A nanobody against a TlpA family protein disulfide reductase

A valine on one of the target's helices was the hub of this site, a small hydrophobic landmark among mostly polar neighbours. The target was a TlpA family protein disulfide reductase from Mucilaginibacter, possibly a single domain of it, and the binder was a 117-residue nanobody. All structures and binding outcomes here were computed, and none was measured.

Target sequence: MKHDDSAPDVIAVSPMTDEFLQKQAEEKASLDALINKPAPDFILTDLAGKKWKLNGLKGKTVVLNFWFTTCPACIQEMPELNELAKSYKNASVVFLALGRNDAKEIKRFLTVHPFNYTHLQNADAVGDLYKINSFPTSMVIDPQGVIRFVQIGGRNISQQIVAAINKIDNK

Starting nanobody: EVQLVESGGGLVQPGGSLRLSCVGSGRLSDIFYMGWYRQAPGQEPEFLARIFRGGGTFYADSVKGRFTISRDLAKSTVYLQMDYLKPEDTAVYYCNAFLLKTAKDAWGQGTQVTVSS

Residues are numbered sequentially along each chain, not by an antibody scheme. The valine was target V162, on a helix that also carried S158, Q159, A163 and N166. Another helical stretch presented P79, E80, E83, L84 and S87, with loop residues Y88 and N156 nearby.

In the starting nanobody, F32 of CDR1 spanned both helices, and Y33 met target Q159. In CDR2, F52 lay against target E80 and E83, while the backbones of G54 and G56 hydrogen-bonded to E83. From CDR3, F98, L100 and A103 gathered around target V162. Each trial was built on the best design so far, called the parent.

Trial 1. Y33→K/L100→I underperformed the parent in silico. In CDR1, the tyrosine had both touched and hydrogen-bonded to target Q159; the lysine kept the touch but bonded to target N156 instead. In CDR3, I100 retained the leucine's contact with target V162 and added Y88 and a backbone hydrogen bond to N166. The new contacts did not explain the decline, and neither substitution was kept.

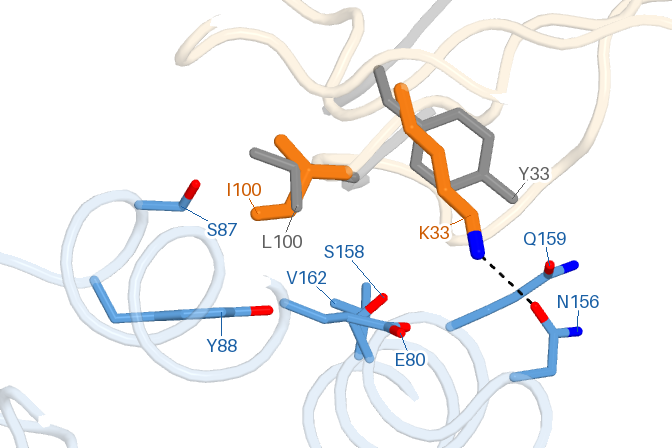
Y33→K/L100→I, with old side chains in gray, new ones in orange and target residues, including Y88, N156, Q159 and V162, in blue. These views use one predicted model apiece and draw its polar contacts as dashes; the text goes by what most predictions agree on, which may be fewer bonds.

Trial 2. K101→N/D105→T, both in CDR3, performed on a par with the parent in silico. Position 101 hydrogen-bonded to target N166 through its backbone, which asparagine could do as well as lysine. The faint contact of D105 with target Q159 disappeared and the nanobody shifted on the site, with no net benefit, so the parent stayed.

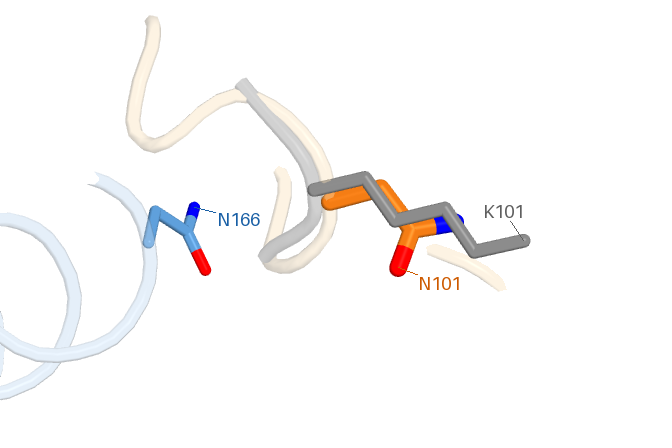
K101→N beside target N166.

Trial 3. F52→W/F98→L underperformed by a wide margin in silico, and the nanobody could no longer be placed reliably. F52 had rested on target E80 and E83, and F98 on Q159 and V162. A larger ring might have crowded the glutamates, or leucine might have covered the valine poorly, but the two effects could not be separated.

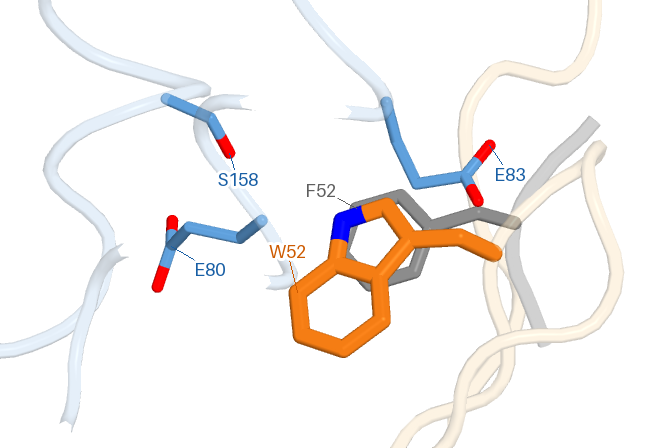
F52→W with target E80, E83 and S158.

Trial 4. A103→V alone greatly underperformed in silico, leaving no dependable binding mode. The alanine's methyl group had sat against target V162 and A163. Valine adds only two carbons, but it branches close to the backbone, so the result suggested that CDR3 lay too near the helix to take extra bulk.

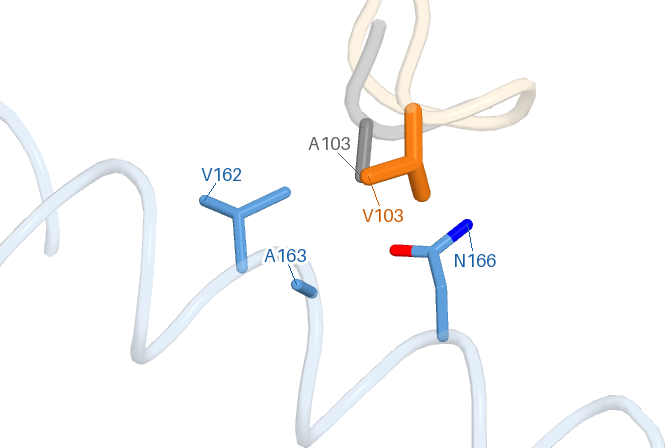
A103→V with target V162, A163 and N166.

Trial 5. With F98→G/A103→P, the design again underperformed heavily in silico, and its position on the target became uncertain. Glycine removed the ring that had covered target Q159 and V162. Proline constrained the backbone where alanine had fitted against V162 and A163. Either could plausibly have unsettled CDR3.

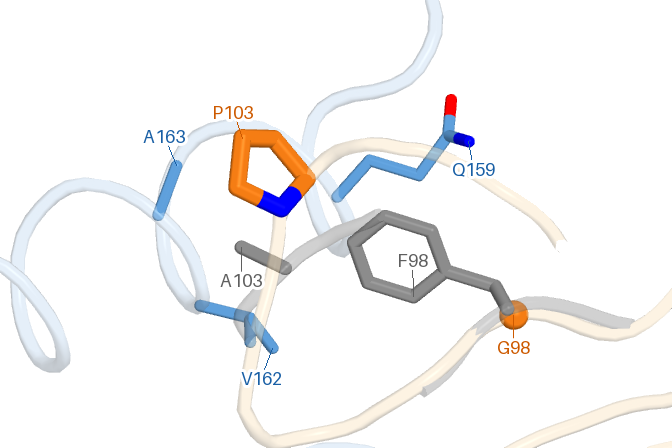
F98→G/A103→P laid onto the parent's pose, with target Q159, V162 and A163.

Trial 6. G55→R/A103→T fell far short of the parent in silico and gave no trustworthy complex. G55 in CDR2 had only grazed target E83, and an arginine there might have been expected to suit the acid. Threonine, however, branches like valine, so crowding against target V162 and A163 was a reasonable suspect, although the arginine could also have contributed.

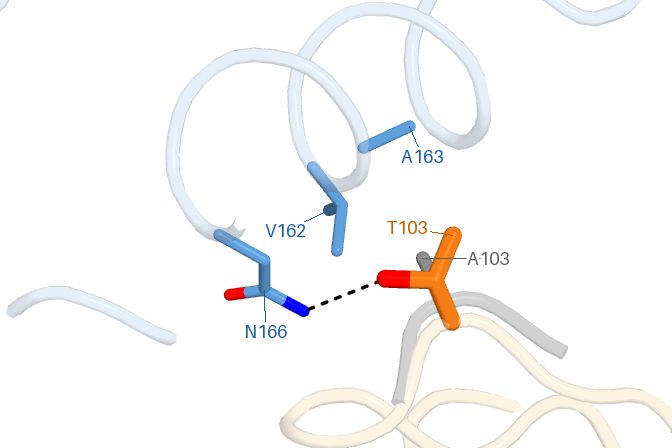
A103→T with target V162, A163 and N166.

Trial 7. Y33→L outperformed the parent in silico. Leucine gave up the tyrosine's hydrogen bond to target Q159 but still leaned on that residue, and nanobody R50 in CDR2 now hydrogen-bonded to Q159 instead. The smaller side chain may have made room for the arginine while preserving a nonpolar contact. This design became the parent, and L33 was carried forward.

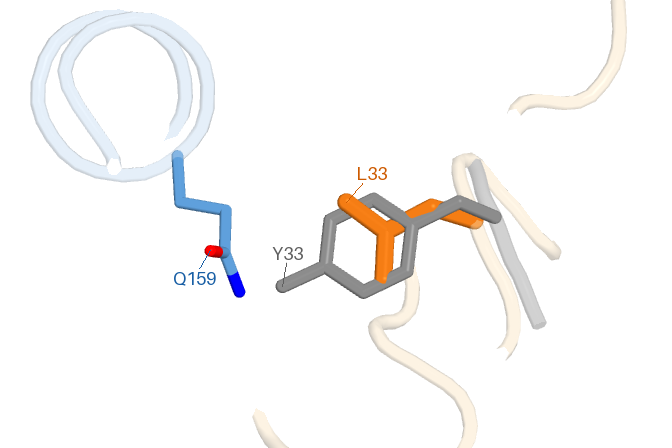
Y33→L beside target Q159.

Trial 8. F98→H underperformed severely in silico, with no convincing placement of the nanobody. Histidine is also a flat ring, but it is smaller and much more polar than the phenylalanine that had lain on target Q159 and V162. Because this substitution came alone, it suggested that the position needed a broad hydrophobic face, and that aromatic character was not enough.

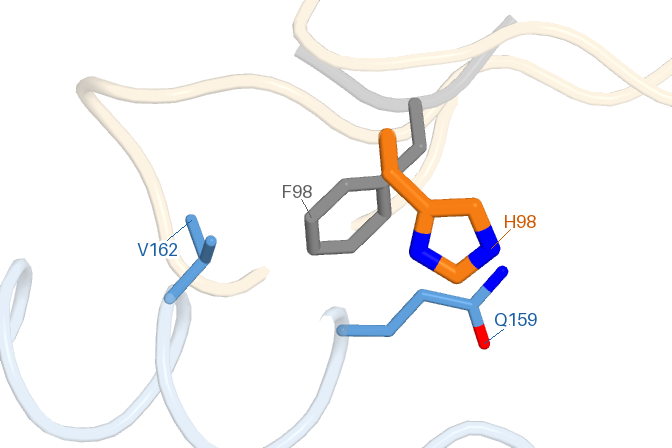
F98→H with target Q159 and V162.

Trial 9. F32→N/G54→S also underperformed greatly in silico, and the complex was poorly defined. F32 had reached across target E83, L84, S87, S158 and V162, a surface that a short polar asparagine could hardly cover. Serine might also have disturbed the turn that let the G54 backbone bond to target E83. Their separate costs remained unknown.

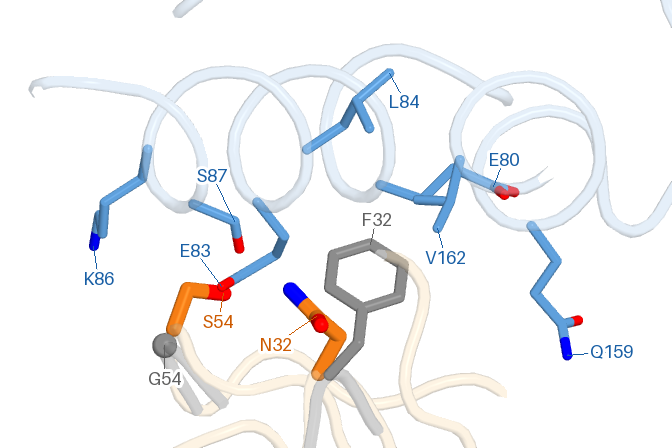
F32→N/G54→S laid onto the parent's pose, with target E83, L84, S87 and V162.

Trial 10. G56→R/K101→N substantially underperformed in silico. In place of the glycine's backbone hydrogen bond to target E83, R56 formed a salt bridge with it and lay against P79 and E83. N101 kept the backbone bond to target N166. The nanobody moved, its R50 paired with target E80, and its L100 lost touch with target S87. Since N101 had been tolerated in trial 2, the arginine was the likelier cause, though it was not tested alone. New salt bridges did not guarantee better predicted binding.

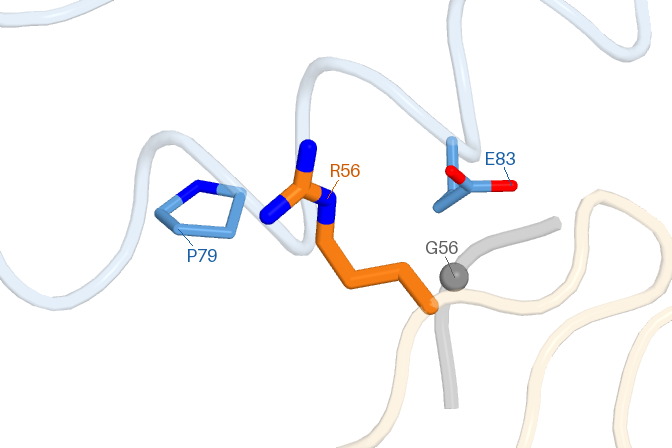
G56→R with target P79 and E83.

Trial 11. G54→K/F98→N left the design far behind the parent in silico, without a credible docking arrangement. Lysine offered a charge complementary to target E83, but replaced a glycine whose backbone already bonded to it. Asparagine put a small polar group where the ring had covered target Q159 and V162, which, in light of trial 8, might have sufficed to explain the loss.

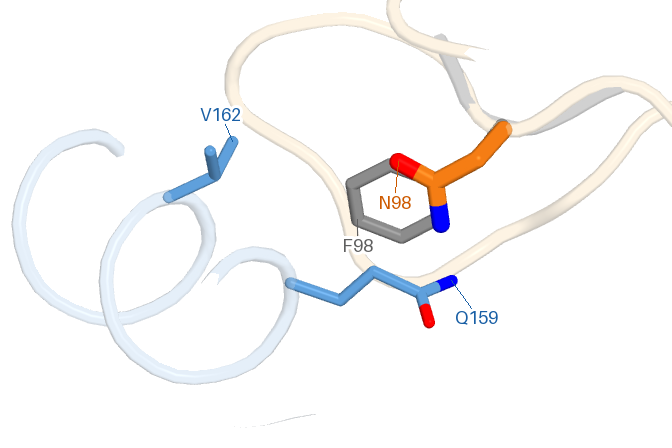
F98→N laid onto the parent's pose, with target Q159 and V162.

Trial 12. D105→S matched the parent in silico and was not adopted. The aspartate had only brushed target Q159, and serine made no lasting contact. Neither the charge nor that marginal contact appeared to matter much.

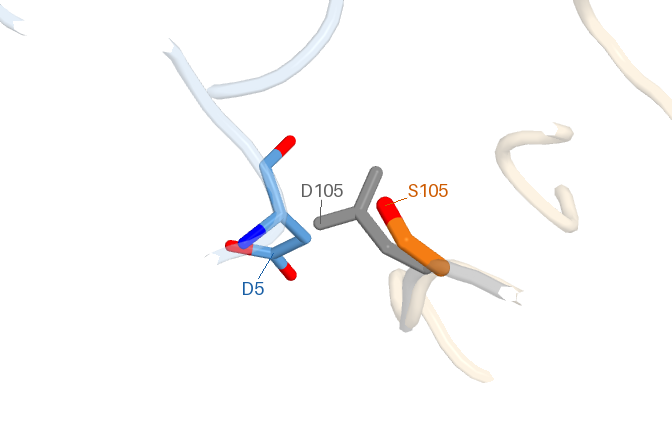
D105→S with target D5, the old binder laid onto the new pose.

Trial 13. F32→Y/L33→V, both in CDR1, underperformed in silico. The tyrosine kept most of the phenylalanine's contacts, exchanged target E83 for Q159 and hydrogen-bonded to S158. V33 still touched target Q159, as leucine had. Nanobody R50 gained a salt bridge to target E80, while L100 lost target S87. The hydroxyl may have displaced the ring, or valine may have been too short, but the contacts gave no clear answer.

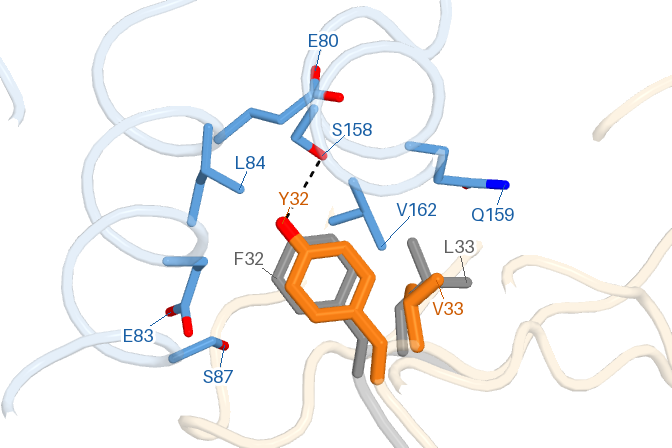
F32→Y/L33→V with target E83, L84, S87, S158, Q159 and V162.

Trial 14. D105→T made no appreciable difference in silico, and the parent was retained. Like serine, threonine dropped the slight contact with target Q159, reinforcing the view that this position lay at the edge of the interface.

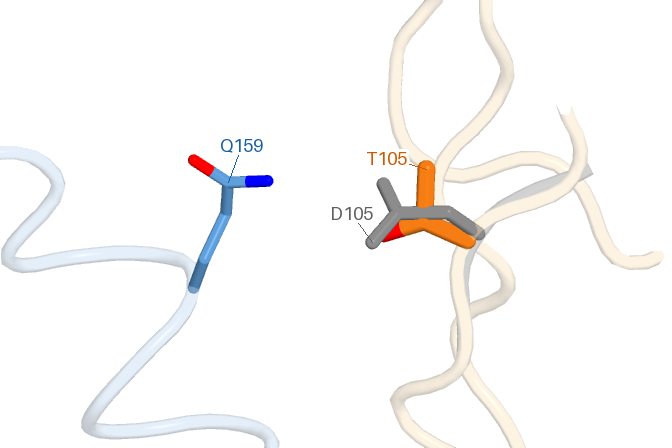
D105→T near target Q159.

Trial 15. G56→L/T57→I, both in CDR2, outperformed the parent in silico. L56 preserved the backbone hydrogen bond to target E83 and added side-chain contacts with P79, E80 and E83. A proline ring and the methylene groups of glutamates offer nonpolar surface even in an acidic patch. Unlike the arginine of trial 10, leucine used that surface without sacrificing the backbone bond. Position 57 had no stable target contact before or after, so L56 was the more obvious explanation, but an indirect role for I57 remained possible. Both were carried forward.

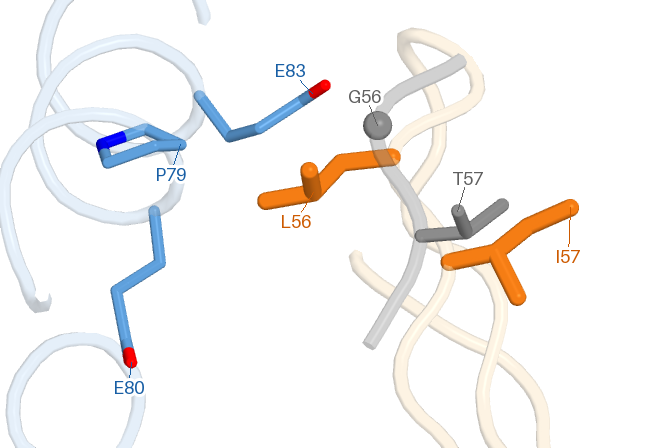
G56→L/T57→I with target P79, E80 and E83.

Trial 16. F32→Y/F98→L underperformed sharply in silico. Y32 lost the phenylalanine's contact with target E83, but hydrogen-bonded to S158 and to the backbone of L84. L98 still reached target Q159 but no longer touched V162. Uncovering the valine may have cost more than the new bonds returned, although the tyrosine could have shared the blame.

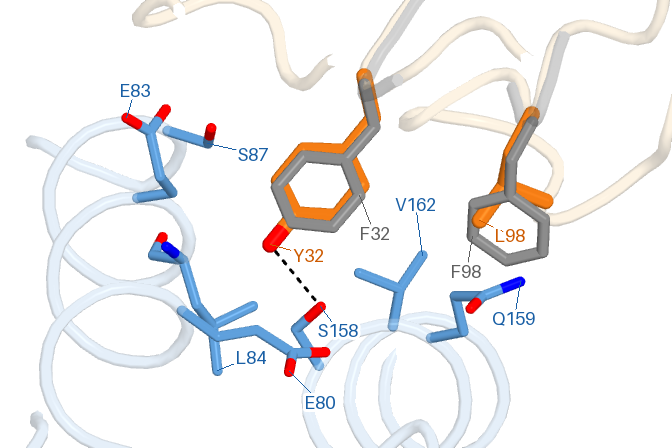
F32→Y/F98→L with target L84, S158, Q159 and V162.

Trial 17. F58→T/L100→I outperformed the parent in silico. In CDR2, threonine abandoned the contact that F58 had been making with target E80. In CDR3, I100 held target Y88 and V162 but released S87, and nanobody F32 drew away from V162. Contacts were lost, so they did not account for the gain, and neither substitution could be credited alone. Both entered the new parent, including the isoleucine discarded alongside K33 in trial 1.

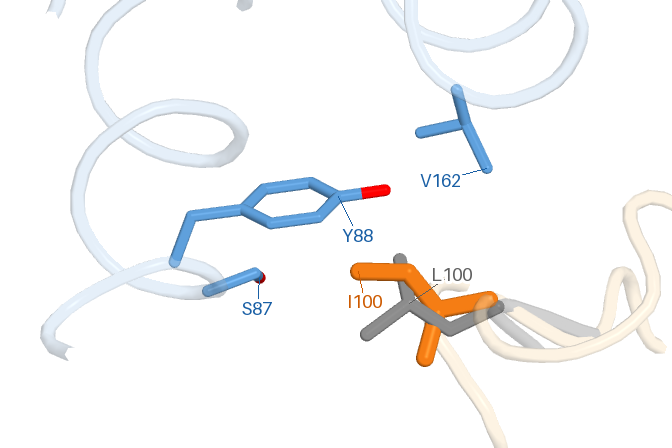
L100→I with target S87, Y88 and V162.

Trial 18. F32→R/A103→Y underperformed drastically in silico, and no reliable pose emerged. Arginine put a flexible, charged chain where the ring had lain across target E83, L84, S87 and S158. Tyrosine brought a large ring to the spot where alanine had fitted against target V162, A163 and N166, and where even valine had seemed too big.

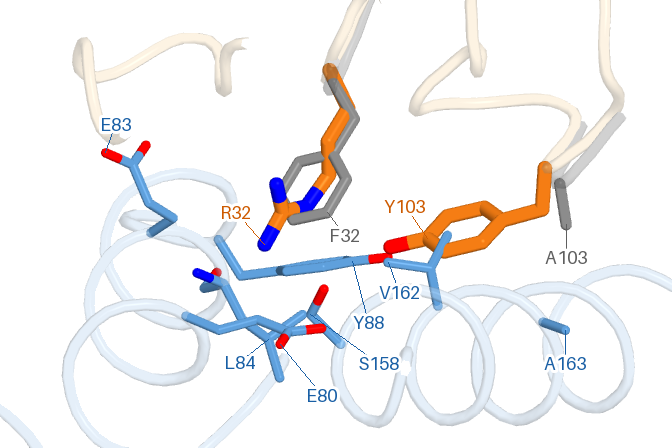
F32→R/A103→Y laid onto the parent's pose, with target E83, L84, S158, V162 and A163.

The best design was that of trial 17, carrying Y33→L/G56→L/T57→I/F58→T/L100→I. It outperformed the starting nanobody by a large margin in silico, and its interface was predicted with confidence. Its R50, though never substituted, formed a salt bridge with target E80 and hydrogen bonds to N156 and Q159.

Final nanobody: EVQLVESGGGLVQPGGSLRLSCVGSGRLSDIFLMGWYRQAPGQEPEFLARIFRGGLITYADSVKGRFTISRDLAKSTVYLQMDYLKPEDTAVYYCNAFLIKTAKDAWGQGTQVTVSS

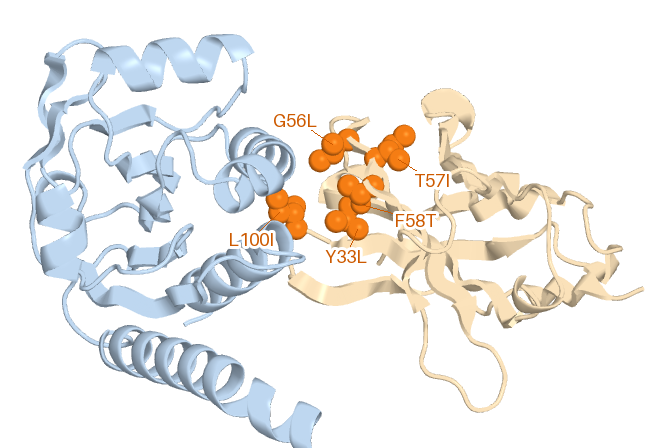
The final complex, with the target in pale blue, the nanobody in pale orange and side chains that differ from the start as orange spheres.

For this target, the predictions favored close hydrophobic cover around V162: phenylalanine at binder position 98, a branched aliphatic residue at 100 and the small alanine at 103. They favored phenylalanine at binder position 32 between the helices, and leucine at 33 against target Q159, with binder R50 supplying polar contacts. Over target P79, E80 and E83, the best design used F52 and L56, while the backbones at binder positions 54 and 56 bonded to E83. Binder position 101 contributed through its backbone, and 105 tolerated small polar replacements.

The predictions argued against extra bulk at binder position 103 and against smaller or more polar residues at 98. Every variant that replaced binder F32 or put a positive charge at positions 54 to 56 also fared worse, though always in company with another substitution. Added hydrogen bonds and salt bridges were, by themselves, a poor guide to predicted binding.